Nanobody designs against a DUF86 domain-containing protein from Methylocystaceae

Target sequence: MRRKTPLAPVGHMLESAVLALSYVEGMSKDDFVADRRTRQAVVMNLLIIGEMAGRLARDHNEFCAKYPDAPWLKMTSMRNRIAHGYFELDLDIVWDTVNYSLPELIAFLEPIHKELLRQDSRC

Starting nanobody, numbered sequentially rather than by an antibody scheme: QVQLVESGGGLVQAGGSLRLSCAASGFTFSVREMYWYRQAPGKEREWVAAISPNGRRTEYADSVKGRFTISRDNAKNTVYLQMNSLKPEDTAVYYCYVTVWEGYWGQGTQVTVSA

Modelled complex:
């Protein structure tokens, strides 16, 4: 069964958000700017989040429509900025996204992911 | 959607004071760091001040330290910039700024400090 469900993309988004937040734990912004390895790891997880948001919009548009308050377009736009202009990427925006937007995203996605898991287990 | 509306600018003599306000909407204000920037004619936009979500941490550009104070009222979704001991070199358009996955600017408010 290769079912196209929102469960896997939502799960990947949630996992990547948690990882990115964990990578900056205990860091100052100056530490982050100076730490190329951490910056690259964080940016990769933001890319994954944006890619999964794009897949949801393409393959599960009815699901995205159920949650109009979710920042689907903003996440896709972040992915596009990373993919098309990595060397011009604004590290201040990346830092603020990880510290202030990802906690909001995690809180939003957790109950949705649990409901999707419940729905999938009834199949 | 995200909206930032600055007010409180005007013309003031050197040594005077002004208080800028920025009314915010379209996002959860209380969990976002807020910023003030300014842009003088013919110059690049420059950072002025930052304030943490709970208001306990503030940071300032060296050029304004001790003269400017950033504050916020999370019940009113408003960030403030108290500007004291103003100098002609403080003449600029002052902008409120926030990041919600991308950067958002207000329209700006003009501050003109006459000699």

All structures and binding effects described here were computed, not measured.

Design 1. The starting nanobody, the first template, received two CDR3 substitutions: G to L at position 103 and Y to R at position 104. G103 had grazed target I93, and Y104 had rested against target K74. The pair was predicted to weaken binding greatly, and no reliable pose emerged. Arginine beside a lysine may have been repelled, but the two effects could not be separated.

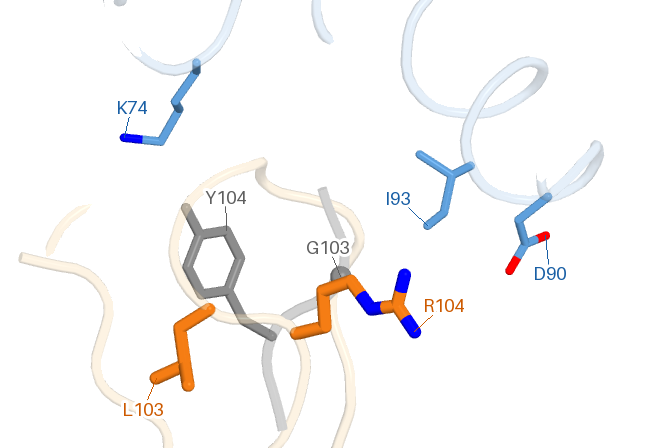
G103L and Y104R on the template's pose near target K74, D90 and I93, with old side chains gray, new ones orange and target residues blue. Each close-up shows one of several predicted models, with close polar atoms joined by dashes; the text follows the consensus of the predictions, so the two can differ.

Design 2. Y was changed to F at position 97, at the base of CDR3, where the tyrosine had only brushed target I93. Computed binding went down sharply, leaving the placement uncertain. So faint a contact did not explain the cost of removing a hydroxyl.

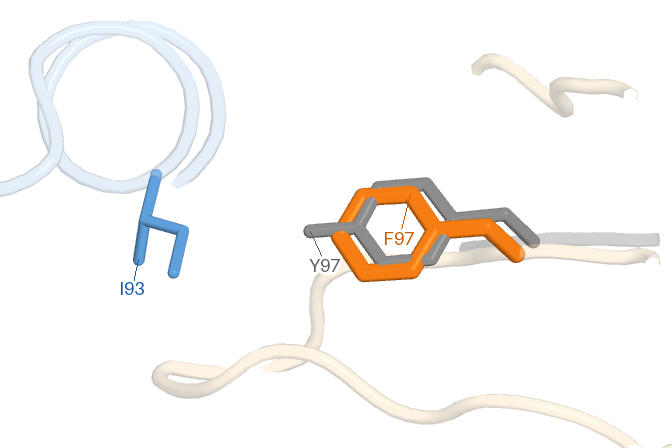
Y97F beside target I93.

Design 3. R to N at position 32 in CDR1 was combined with T to Y at position 99 in CDR3. R32 had lain against target Y100 and S101, hydrogen-bonded to the backbone of Y100 and to S101, and formed a salt bridge with E104. T99 had contacted target I93 and D96, with a hydrogen bond to the latter. The combination was computed to be highly unfavorable and gave no dependable pose. Lost charge pairing or crowding by the tyrosine could have been responsible.

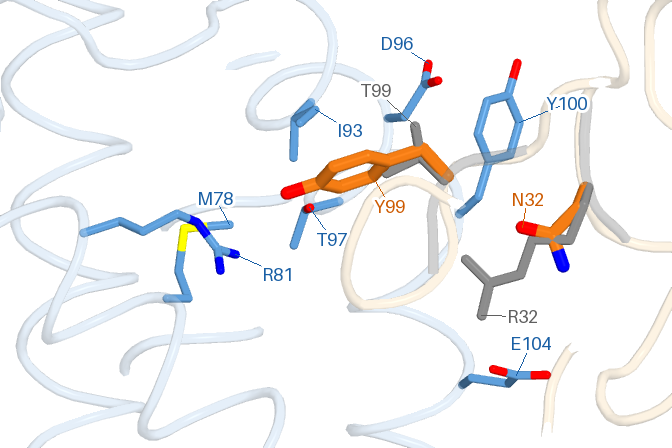
R32N and T99Y on the template's pose, among target residues including I93, D96, Y100 and E104.

Design 4. R to A at position 32 shortened the CDR1 side chain that had engaged target Y100, S101 and E104. This substitution alone was predicted to diminish binding severely, and the complex could not be modelled with confidence. Arginine's reach and positive charge were probably needed at this acidic part of the helix.

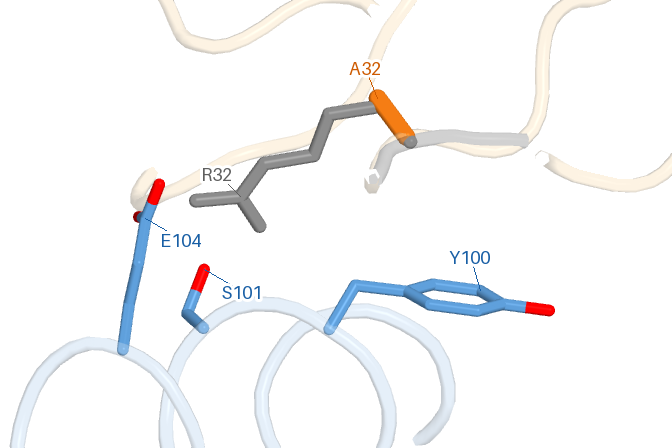
R32A on the template's pose, with target Y100, S101 and E104.

Design 5. T became I at position 99, the CDR3 residue lying against target I93 and hydrogen-bonded to D96. Computed binding fell steeply, with no settled pose. Isoleucine retains threonine's branched shape but is longer, and may not have fitted against the helix.

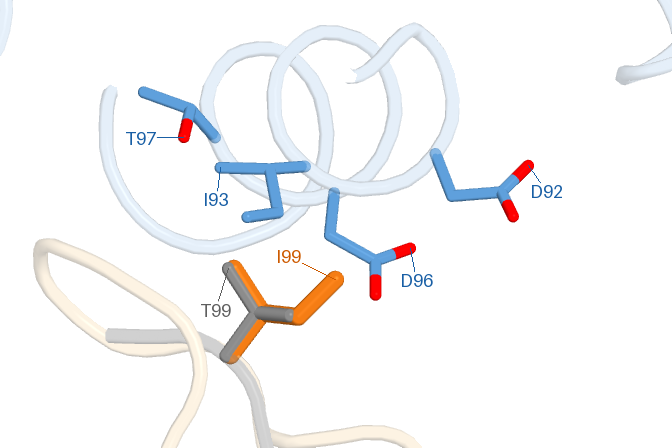
T99I on the template's pose, facing target D92, I93, D96 and T97.

Design 6. W was replaced by Y at position 101 in CDR3. The tryptophan had nestled among target P71, K74, M75, M78, T97, S101, L102 and L105, while its backbone hydrogen-bonded to R81. The substitution was predicted to weaken binding drastically, and no trustworthy pose remained. A smaller, more polar ring probably filled this largely hydrophobic pocket poorly.

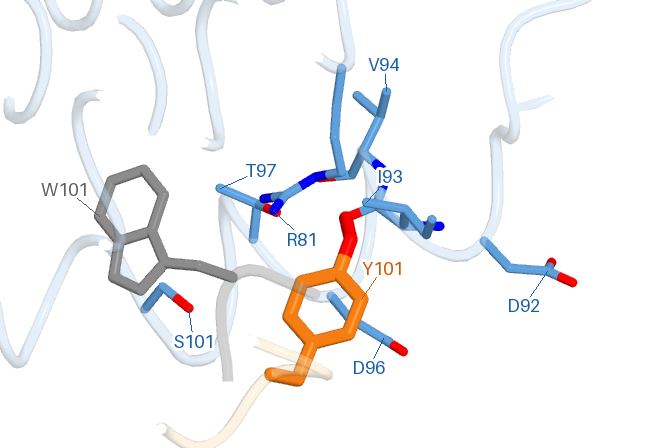
W101Y with target residues including R81, I93, T97 and S101.

Design 7. T to D at position 28 altered a CDR1 residue that had hydrogen-bonded to target E104. This was computed to be strongly unfavorable, and the nanobody's position became uncertain. A hydroxyl can donate a hydrogen bond to glutamate, whereas aspartate would likely repel it.

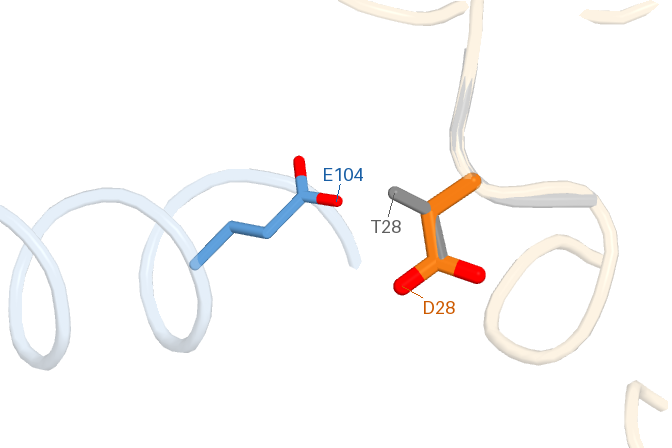
T28D on the template's pose, next to target E104.

Design 8. T was changed to V at position 99, again at the CDR3 contact with target I93 and the hydrogen bond to D96. The substitution was predicted to boost binding greatly, and this design became the template. V99 still lay against both residues, without the hydrogen bond, and binder W101 gained a contact with target I49. Valine is close to threonine in size, so it probably supplied a more hydrophobic surface without the extra bulk of isoleucine or tyrosine.

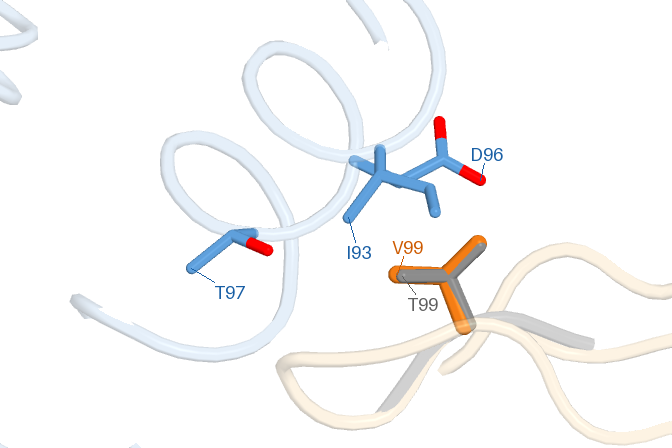
T99V with target I93, D96 and T97.

Design 9. Two CDR3 substitutions were made together, W to L at position 101 and E to D at position 102. W101 had occupied the target pocket, now including I49, and E102 had formed a salt bridge with target R81. Computed binding dropped heavily, and no reliable pose was found. An underfilled pocket would agree with design 6, although the shorter acid may also have contributed.

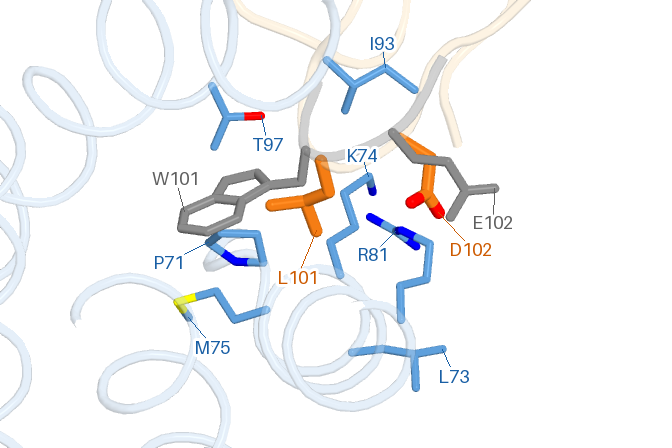
W101L and E102D on the template's pose, with target residues including P71, K74, M75 and R81.

Design 10. E to R at position 33 in CDR1 was paired with N to D at position 54 in CDR2. E33 had leaned on target Y100 and hydrogen-bonded to it, while N54 had made no lasting target contact. The pair was predicted to strengthen binding, and both substitutions joined V99 in the template. R33 kept the packing on Y100 without the hydrogen bond, and D54 also had no stable partner on the target. A positive charge may have suited a helix bearing D96 and E104, but the contacts did not explain the gain, and neither substitution was tried alone.

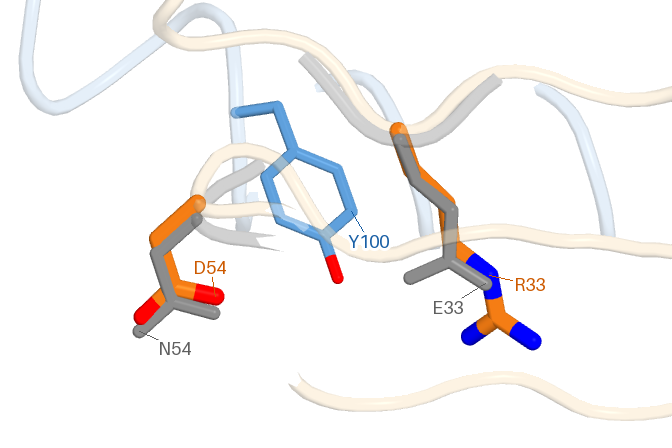
E33R and N54D, with target Y100.

Design 11. Y was replaced by F at position 104, where the CDR3 ring had rested on target K74. Computed binding was essentially unchanged, and the template kept its tyrosine. F104 made the same contact, suggesting that the ring, rather than the hydroxyl, provided the surface for the lysine.

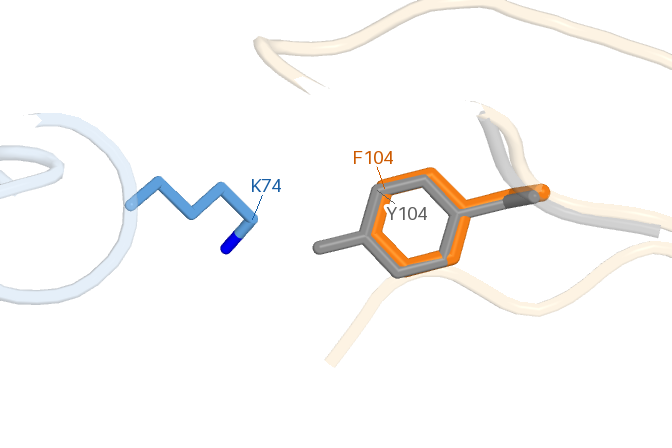
Y104F beside target K74.

Design 12. P to E at position 53 changed a CDR2 residue that had sat against target Y100. The substitution was predicted to diminish binding and was not kept. E53 made only glancing contact with the tyrosine. Proline's compact nonpolar ring probably matched the aromatic surface better than a flexible, charged side chain.

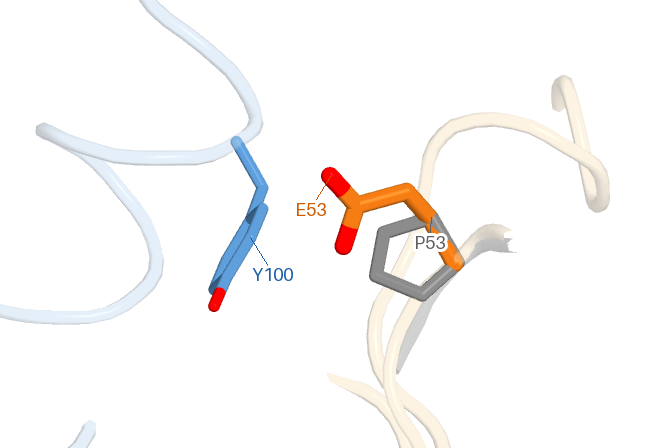
P53E beside target Y100.

Design 13. Y to F at position 35 in CDR1 accompanied E to F at position 102 in CDR3. Y35 had touched and hydrogen-bonded to target D96, and E102 had paired with target R81. Together they were computed to be very unfavorable, with no convincing pose. Loss of the hydroxyl facing D96 or a bulky ring near R81 could have been the cause.

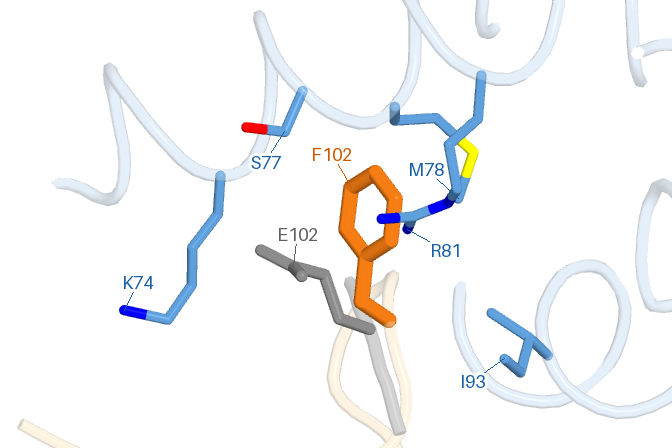
E102F on the template's pose, with target K74, S77, M78, R81 and I93.

Design 14. Y to K at position 35 was combined with G to I at position 103. The CDR1 tyrosine had contacted target D96 and hydrogen-bonded to it, and the CDR3 glycine had skimmed target I93. Computed binding went down, so the template stood. K35 formed a salt bridge with target D92 but came close to the like charge of target K29, while I103 settled against I93. Binder R32 gained a hydrogen bond to the backbone of target Y100, and binder Y97 gained one to D92. Repulsion and the lost bond to D96 may have outweighed these additions, though a cost from I103 could not be excluded.

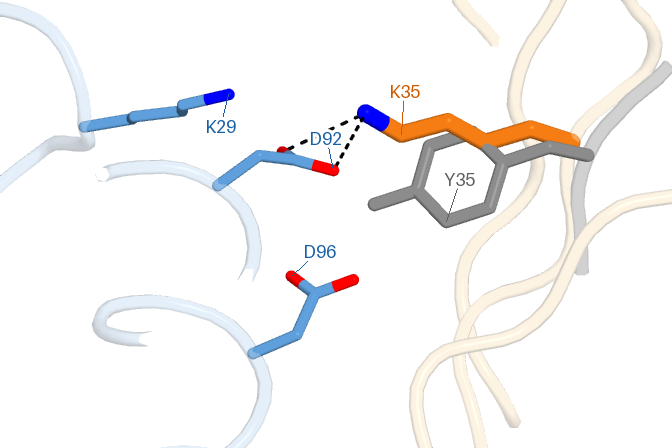
Y35K with target K29, D92 and D96.

Design 15. E became A at position 102, the CDR3 residue that had formed the salt bridge with target R81. The substitution was predicted to leave binding about the same and was not carried forward. A102 only brushed target R81 and I93. The bridge apparently contributed little overall, so its loss alone was unlikely to account for designs 9 and 13.

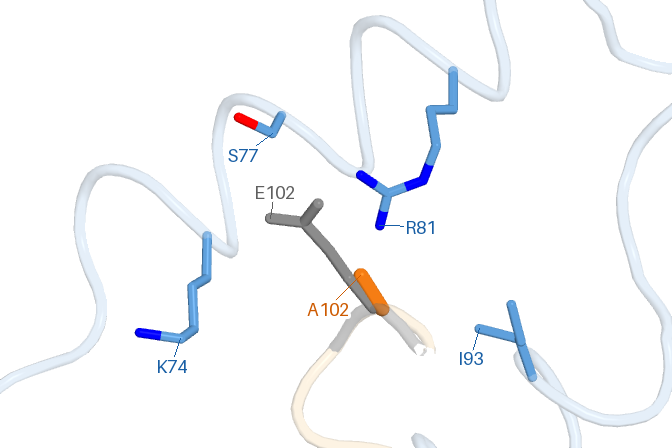
E102A with target K74, S77, R81 and I93.

Design 16. CDR1 received V to T at position 31 and R to W at position 32. V31 had lightly touched target Y100 and E104. R32 had rested on target Y100, with a hydrogen bond to S101 and a salt bridge to E104. The pair was predicted to weaken binding markedly, and the pose was unresolved. As in designs 3 and 4, losing the arginine was a plausible cause, although T31 was not tested separately.

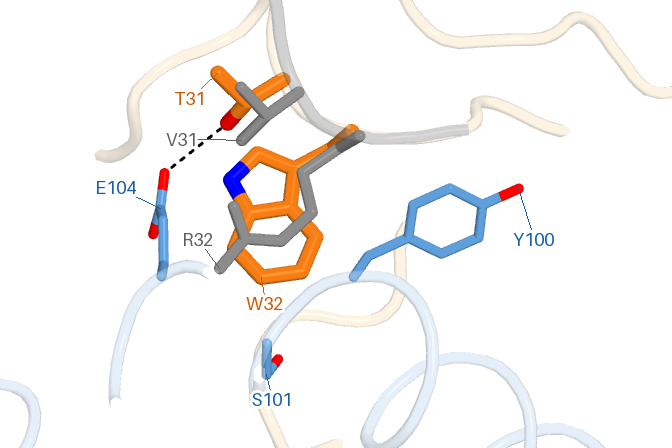
V31T and R32W with target Y100, S101 and E104.

Design 17. R to N at position 33 in CDR1 was made with V to G at position 100 in CDR3. R33 had lain against target Y100, and binder V100 against target K74. Computed binding went far down, without a credible pose. Both substitutions removed packing surface, and glycine may have loosened the loop beside binder W101, but their shares were unknown.

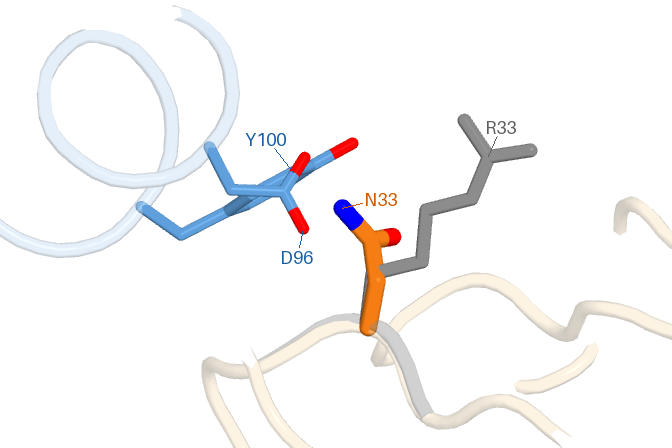
R33N on the template's pose, near target D96 and Y100.

The best design overall was design 10, carrying E33R, N54D and T99V. Its interface was modelled with confidence, and it was predicted to bind far more strongly than the starting nanobody.

Final sequence: QVQLVESGGGLVQAGGSLRLSCAASGFTFSVRRMYWYRQAPGKEREWVAAISPDGRRTEYADSVKGRFTISRDNAKNTVYLQMNSLKPEDTAVYYCYVVVWEGYWGQGTQVTVSA

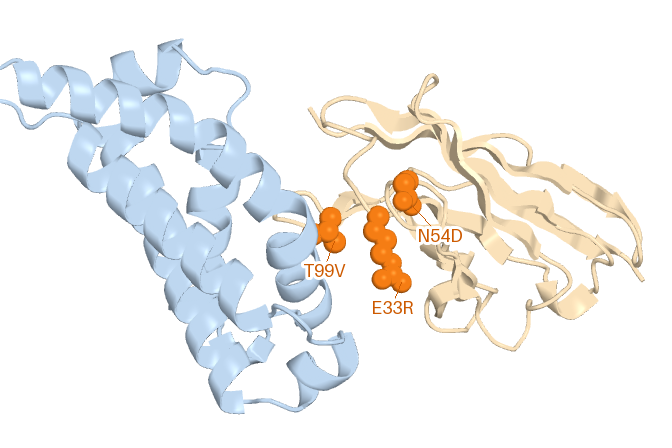
The whole final complex, with the target pale blue, the binder pale orange and side chains that differ from the start as orange spheres.

Against this mostly helical site, the predictions favored tryptophan at binder position 101, filling the pocket around target I49, M75, M78, L102 and L105. They favored a small hydrophobic valine at 99 against target I93 and D96, and arginine at 32 reaching target S101 and E104. The best design also offered hydroxyls from T28 and Y35 to target E104 and D96, laid P53 and R33 against target Y100, and covered target K74 with V100 and Y104. R33 and D54 were supported only as a pair. Phenylalanine at binder 104 and alanine at 102 were each tolerated.

The predictions argued against smaller side chains at binder 101, residues larger than valine at 99, replacing R32, and acids at 28 or 53. They also favored keeping binder Y97, for reasons its contacts did not reveal. Fit appeared to matter more than added polar bonds, since both designs with stronger predicted binding had given up a hydrogen bond.